The target is the metallopeptidase ImmA from Eubacteriales.

Target sequence: MNYIKTKVDELVKKYKTNNPFELADFLGITAVNWDFPSEIKGIYQYEKRNKFIYLNKQLTYSESLYVCGHEIGHAILHTKINCTFLKQYTLLSTNKLENEANLFSSYLLIPDETLKQYEGYSIEQIAAIFCIPSELLIIR

Starting binder sequence: MSIEDRIIEIARRLTDRDDLEEIARRALERYEEKVAENGGPFPAAFEEFQLVHSVLVAINDLDRE

All structures and binding effects here, however believable, are computed and have not been measured.

What do R30K, F46T and F49Y do together? The binder's Arg30, in helix 2, forms a salt bridge with target Glu47. In helix 3, Phe46 rests against target Ile40, Leu86 and Tyr89, and Phe49 against Phe36, Ile43, Gln45 and Tyr54.

Result: The variant scores far below the starting design. Lys30 keeps the salt bridge but sits near the target's like-charged Lys48, and Thr46 makes no lasting contact. Tyr49 retains most of the old packing and hydrogen-bonds to Gln45. Lost hydrophobic contact at 46 may contribute, but the three effects cannot be separated.

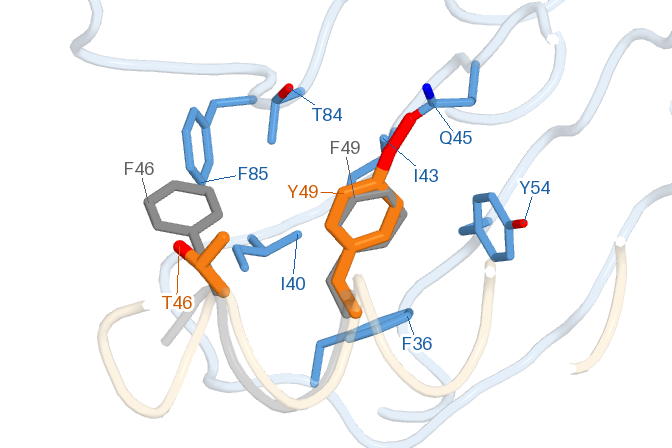
F49Y and F46T near target Phe36, Ile40, Ile43, Gln45 and Tyr54, with old side chains gray, new ones orange and target residues blue. Here and below, any dashes link polar atoms that lie close in one sampled model; the text counts only contacts that most of the models share.

How does F49I fare, replacing the binder ring that lies against target Phe36, Ile43, Gln45 and Tyr54?

Result: It is predicted to be very harmful. Ile49 touches Phe36, Ile40 and Ile43 but misses Gln45 and Tyr54. Binder Ala45 and Phe46 lose their contacts with Pro37 and Ile40, respectively, while His53 gains a hydrogen bond to Gln45 and Val57 meets Glu47. A short, branched side chain probably cannot span this patch as a flat ring does.

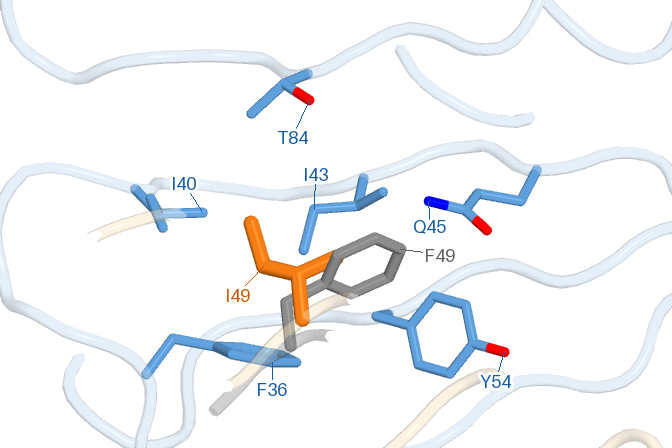
F49I among target Phe36, Ile40, Ile43, Gln45 and Tyr54.

What happens with R30Y, which replaces the binder's salt-bridge partner for target Glu47?

Result: The variant is inferior to the starting design by the score. Tyr30 lies against Glu47 and hydrogen-bonds to it. The likely cost is that this acidic residue loses its positive partner and nothing takes over the role.

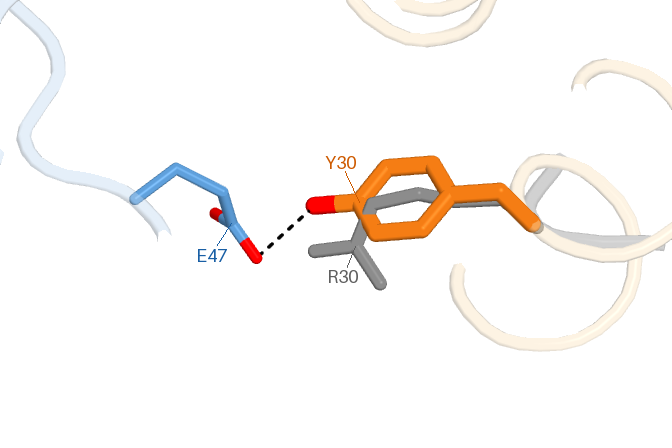
R30Y beside target Glu47.

What about F49N, a small amide in place of the binder ring that contacts target Phe36, Ile43, Gln45 and Tyr54?

Result: This scores far below the starting design. Asn49 touches Phe36 and Ile43 and hydrogen-bonds to Gln45, but does not reach Tyr54. The polar bond seems a poor exchange for covering a largely hydrophobic surface.

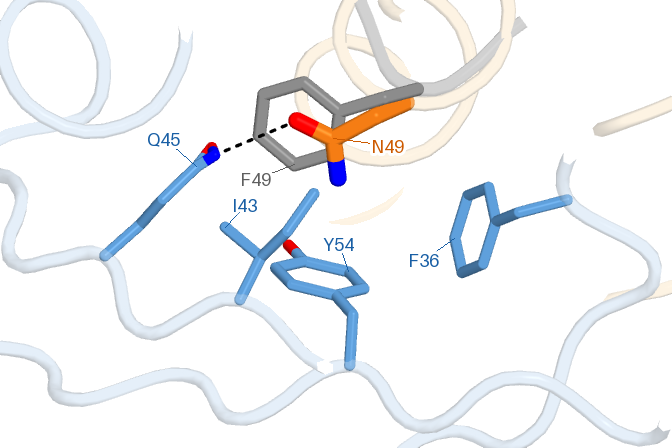
F49N with target Phe36, Ile43, Gln45 and Tyr54.

How do I10V, E48F and R64K perform as a set? Binder Ile10, in helix 1, leans on target Trp34. In helix 3, Glu48 both touches and hydrogen-bonds to that tryptophan, and Arg64 only grazes Asn50.

Result: The set is predicted to be very harmful. The binder cannot be placed reliably on the target, so there are no new contacts to interpret. Phenylalanine cannot make the glutamate's hydrogen bond, but that is only one possible cause.

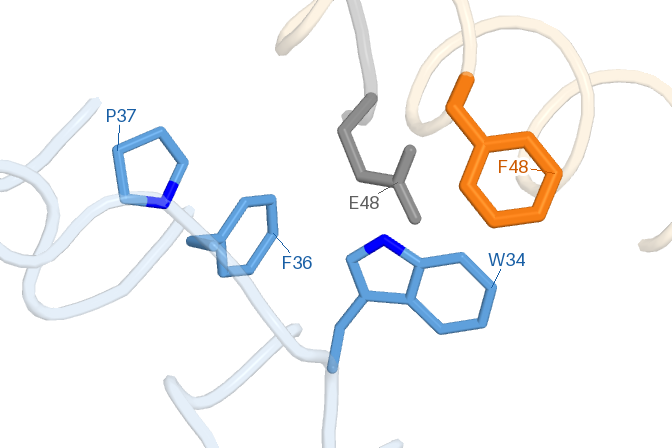
E48F near target Trp34, Phe36 and Pro37.

What comes of L14V, K34A and F49Y? Binder Leu14, in helix 1, contacts target Trp34, and binder Lys34, in helix 2, brushes Glu47. Phe49 sits against Phe36, Ile43, Gln45 and Tyr54.

Result: By the score, this variant is far inferior to the starting design, and its position on the target is uncertain. Both variants containing Tyr49 do badly, but each carries other substitutions, so the tyrosine cannot be singled out.

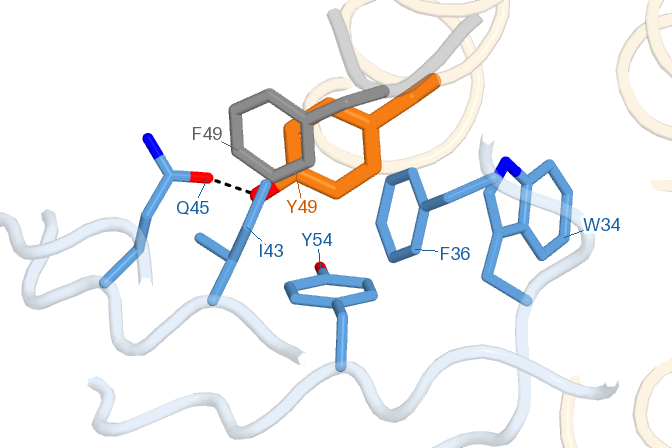
F49Y with target Trp34, Phe36, Ile43, Gln45 and Tyr54.

What does F49M do, putting a flexible hydrophobic chain where the binder's ring meets target Phe36, Ile43, Gln45 and Tyr54?

Result: The variant scores below the starting design, though by less than F49I or F49N. Met49 holds on to Phe36 and Ile43 but gives up Gln45 and Tyr54. Its length and hydrophobicity may partly stand in for the ring without supplying the same broad face.

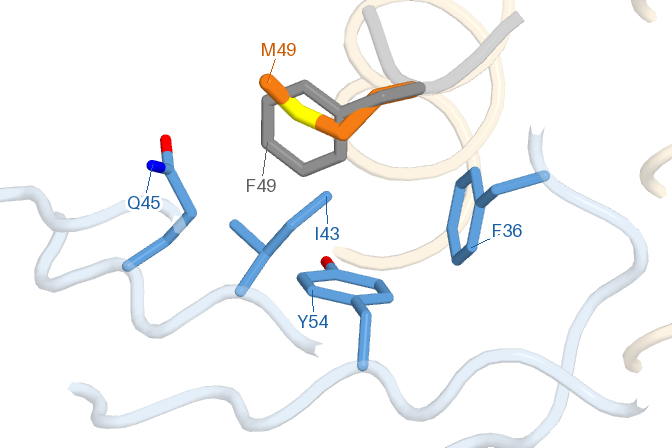
F49M with target Phe36, Ile43, Gln45 and Tyr54.

What is the effect of L56V? Binder Leu56, in helix 3, lies across the target's strand residues Thr30, Val32, Phe52 and Tyr54.

Result: The substitution is predicted to be helpful, and this variant becomes the running best. Val56 keeps Val32, Phe52 and Tyr54 but leaves Thr30. Packing also lapses between binder Ala45 and Pro37, Phe46 and Ile40, and Glu48 and Trp34. These losses do not explain the gain, though a smaller side chain might let the helix settle more comfortably on the strands.

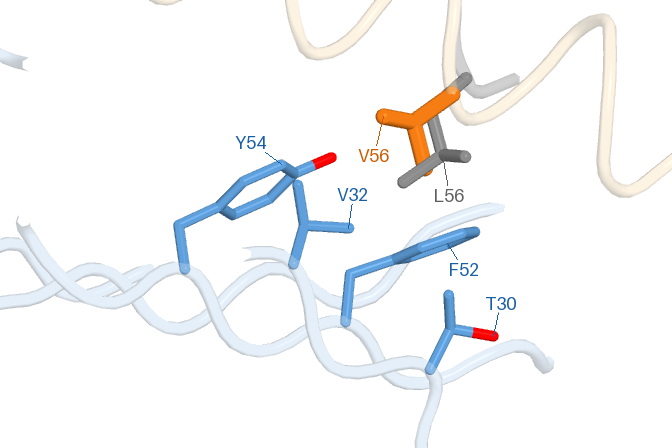
L56V over target Thr30, Val32, Phe52 and Tyr54.

With Val56 in place, how do A45M, N60L and D61E fare in helix 3? Binder Ala45 just reaches target Ile40, Asn60 rests on Phe52, and Asp61 makes only a glancing contact with Lys48.

Result: The variant scores above the running best and replaces it, carrying all three substitutions forward. Met45 lies against the loop residues Glu39 and Ile40, Leu60 covers Asn50 and Phe52, and Glu61 has no persistent partner. Added nonpolar contact at both ends of the interface is a plausible reason, but no one substitution can take the credit.

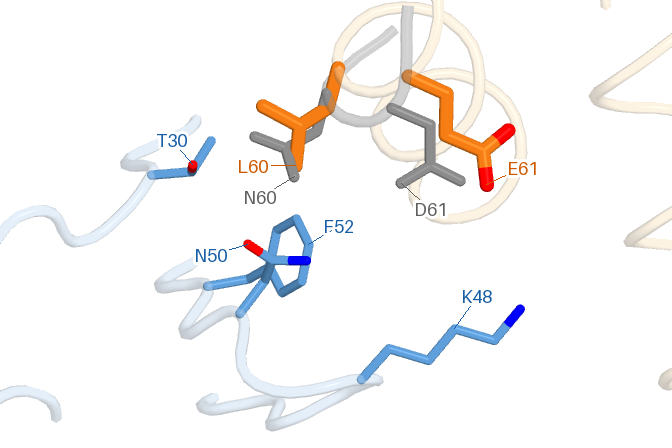
N60L and D61E near target Thr30, Lys48, Asn50 and Phe52.

What follows from R13W, E48R and R64K? Binder Arg13, in helix 1, touches target Trp34 and lies near the similarly charged Lys57. Glu48 hydrogen-bonds to Trp34, and Arg64 now hydrogen-bonds to Asn50.

Result: The combination is far inferior to the running best by the score, and no dependable arrangement of the complex emerges. As with the earlier trio that changed Glu48 and Arg64, losing their polar contacts may matter. The bulky Trp13 could also be responsible.

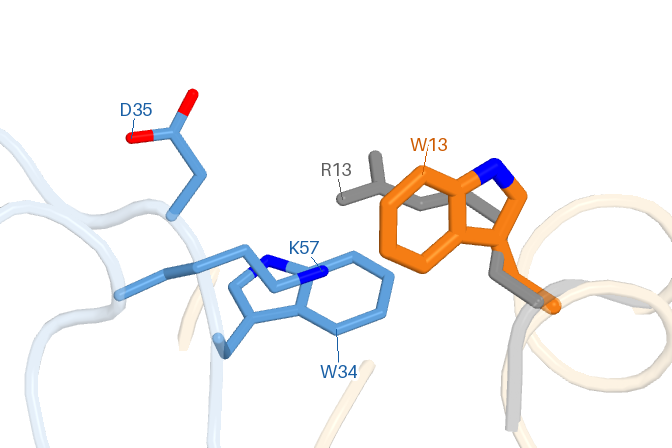
R13W near target Trp34, Asp35 and Lys57.

How does F49W compare, enlarging the binder ring that faces target Phe36, Ile43, Gln45 and Tyr54?

Result: It is predicted to be harmless, with no clear gain, so Phe49 stays. Trp49 reaches the same partners, although binder Val56 loses touch with Tyr54. Alongside the isoleucine, asparagine and methionine variants, this suggests that the patch favors a broad aromatic face.

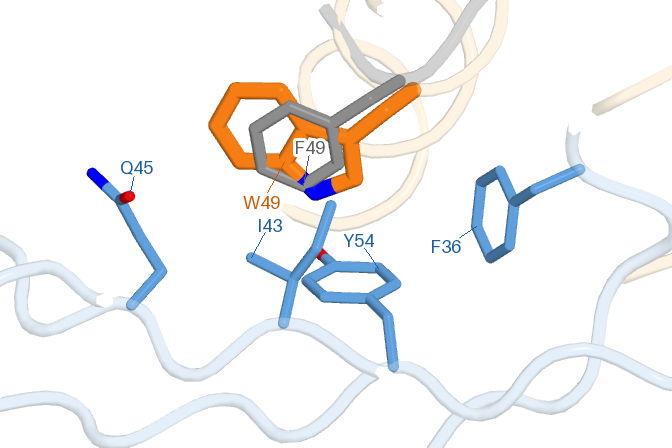
F49W with target Phe36, Ile43, Gln45 and Tyr54.

What do R13Q, V52L and L60V bring? Binder Arg13 touches target Trp34 near Lys57. In helix 3, Val52 sits against Trp34 and Tyr54, and Leu60 against Asn50 and Phe52.

Result: The variant scores about level with the running best and is not kept. Gln13 stays on Trp34 without the charge repulsion, Leu52 adds Phe36, and Val60 trades its partners for Thr30. Meanwhile, Met45 leaves Glu39 and Glu48 loses its hydrogen bond to Trp34. Gains and losses may cancel, and that bond appears dispensable in this setting.

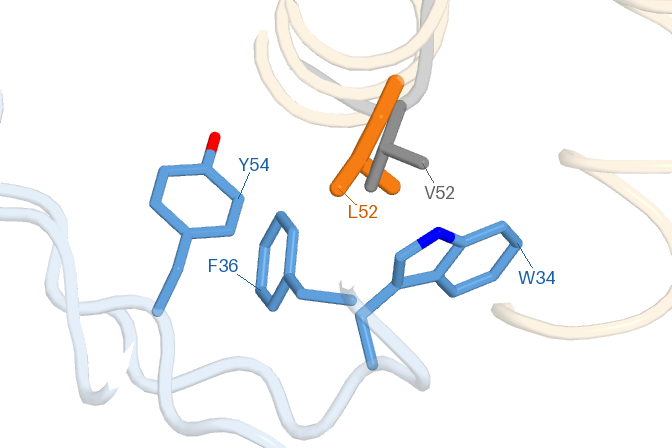
V52L among target Trp34, Phe36 and Tyr54.

What happens under V52G, which removes the binder side chain lying against target Trp34 and Tyr54?

Result: The score falls below that of the running best. Gly52 hardly reaches Trp34. Binder Arg13 moves away from Trp34 and Lys57, Met45 leaves Glu39, and Arg30 presses against Glu47 and the like-charged Lys48. Glycine probably leaves a gap beside the aromatic rings and may also loosen the helix.

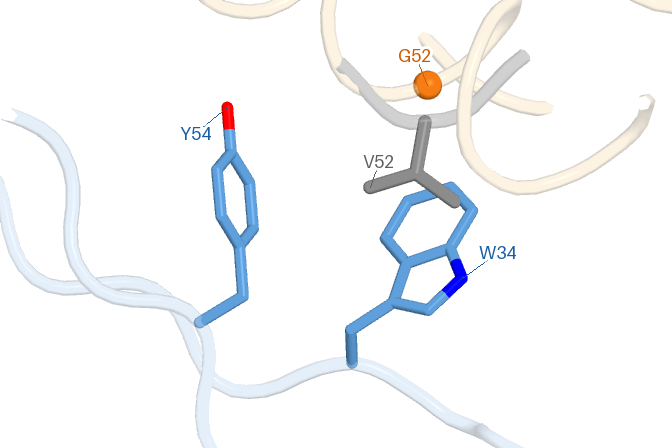
V52G beside target Trp34 and Tyr54.

How do R13N, V52W and H53S act together? Binder Arg13 touches target Trp34 near Lys57, and Val52 contacts Trp34 and Tyr54. His53, in helix 3, nestles against Gln45, Phe52 and Tyr54 and hydrogen-bonds to Glu47 and Tyr54.

Result: They are predicted to be very harmful, and the binder shifts on the target. Trp52 spreads over Val32, Trp34, Phe52 and Tyr54, while Ser53 makes only a hydrogen bond to Gln45. Asn13 has no stable contact, Ile10 and Leu14 come off Trp34, Met45 leaves Glu39, and Arg30 moves against Glu47 and Lys48. The large tryptophan may lever helix 1 away, but losing the histidine's interactions is another plausible cause.

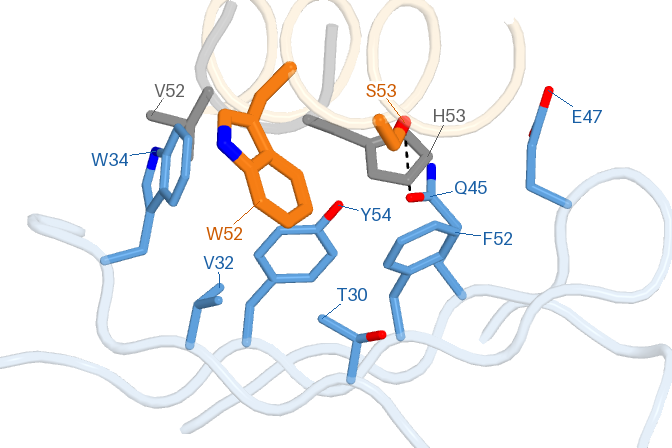
H53S and V52W with target Val32, Trp34, Gln45, Glu47, Phe52 and Tyr54.

What is the outcome of L14A, F46L and R64F? Binder Leu14 rests on target Trp34, Phe46 touches Ile40, and Arg64 hydrogen-bonds to Asn50.

Result: This variant scores far below the running best, and the model cannot settle on a placement for it. Two hydrophobic side chains shrink and a hydrogen-bond donor disappears, but which change matters is unresolved.

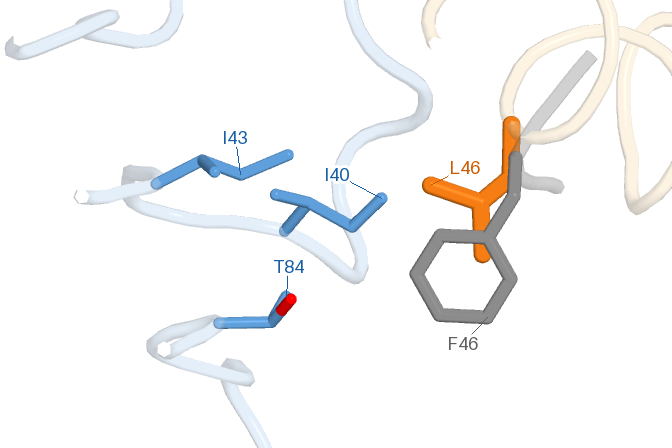
F46L near target Ile40, Ile43 and Thr84.

How do L28Y, R30D and M45D fare? Binder Leu28, in helix 2, has no regular contact with the target. Arg30 pairs with target Glu47, and Met45 lies against Glu39 and Ile40.

Result: The set is predicted to be harmless but no improvement, and the running best stands. Neither Tyr28 nor Asp45 engages the target consistently, and His53 loses its packing against Gln45. Asp30 puts a negative charge near Glu47, but binder Lys34 takes over the salt bridge. That handover may explain why this variant tolerates losing Arg30 when R30Y does not.

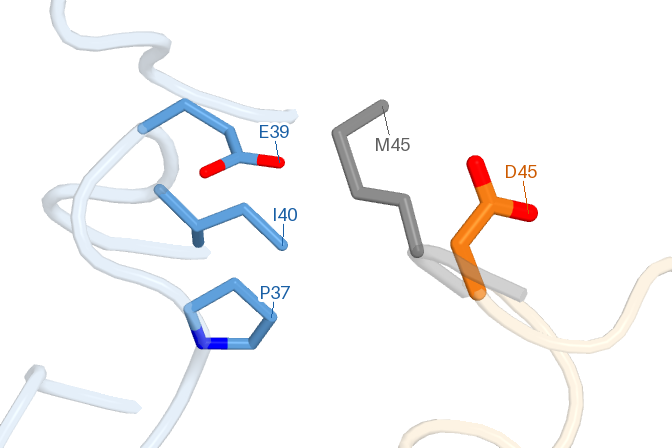
M45D near target Pro37, Glu39 and Ile40.

The best design overall carries A45M, L56V, N60L and D61E. It scores far above the starting design, and its interface is predicted with confidence.

Final binder sequence: MSIEDRIIEIARRLTDRDDLEEIARRALERYEEKVAENGGPFPAMFEEFQLVHSVVVAILELDRE

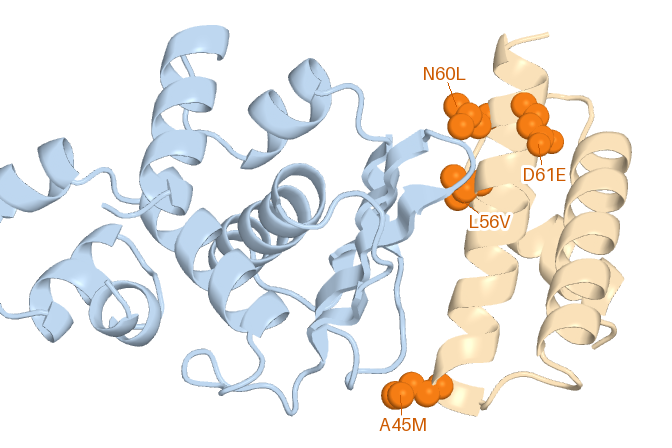
The whole final complex, with the target pale blue, the binder pale orange and side chains that differ from the start as orange spheres.

What does this target want from a binder? The predictions favor a helix laid along its exposed strands, with a broad aromatic side chain at binder position 49 covering target Phe36, Ile43, Gln45 and Tyr54. Phenylalanine or tryptophan suits that spot, while tyrosine is untested alone. Position 52 favors a modest hydrophobic side chain against Trp34 and Tyr54, and position 56 favors valine over leucine against Val32, Phe52 and Tyr54. Between them, His53 supplies both packing and hydrogen bonds, though its contribution is never isolated.

Around this core, the best model has binder Ile10, Arg13, Leu14 and Glu48 gathered at target Trp34, Phe46 on Ile40, Val57 on Phe52, and Arg64 bonded to Asn50. Target Glu47 appears to want a positive partner, either Arg30 or Lys34. Met45 and Leu60 extend the hydrophobic contact, but each can be replaced within a combination that scores about the same.

The predictions argue against small polar or aliphatic side chains at 49, glycine at 52, and leaving Glu47 without a countercharge. They also suggest caution in shrinking Ile10, Leu14 or Phe46, or replacing His53 or Arg64, although that evidence comes only from combined substitutions.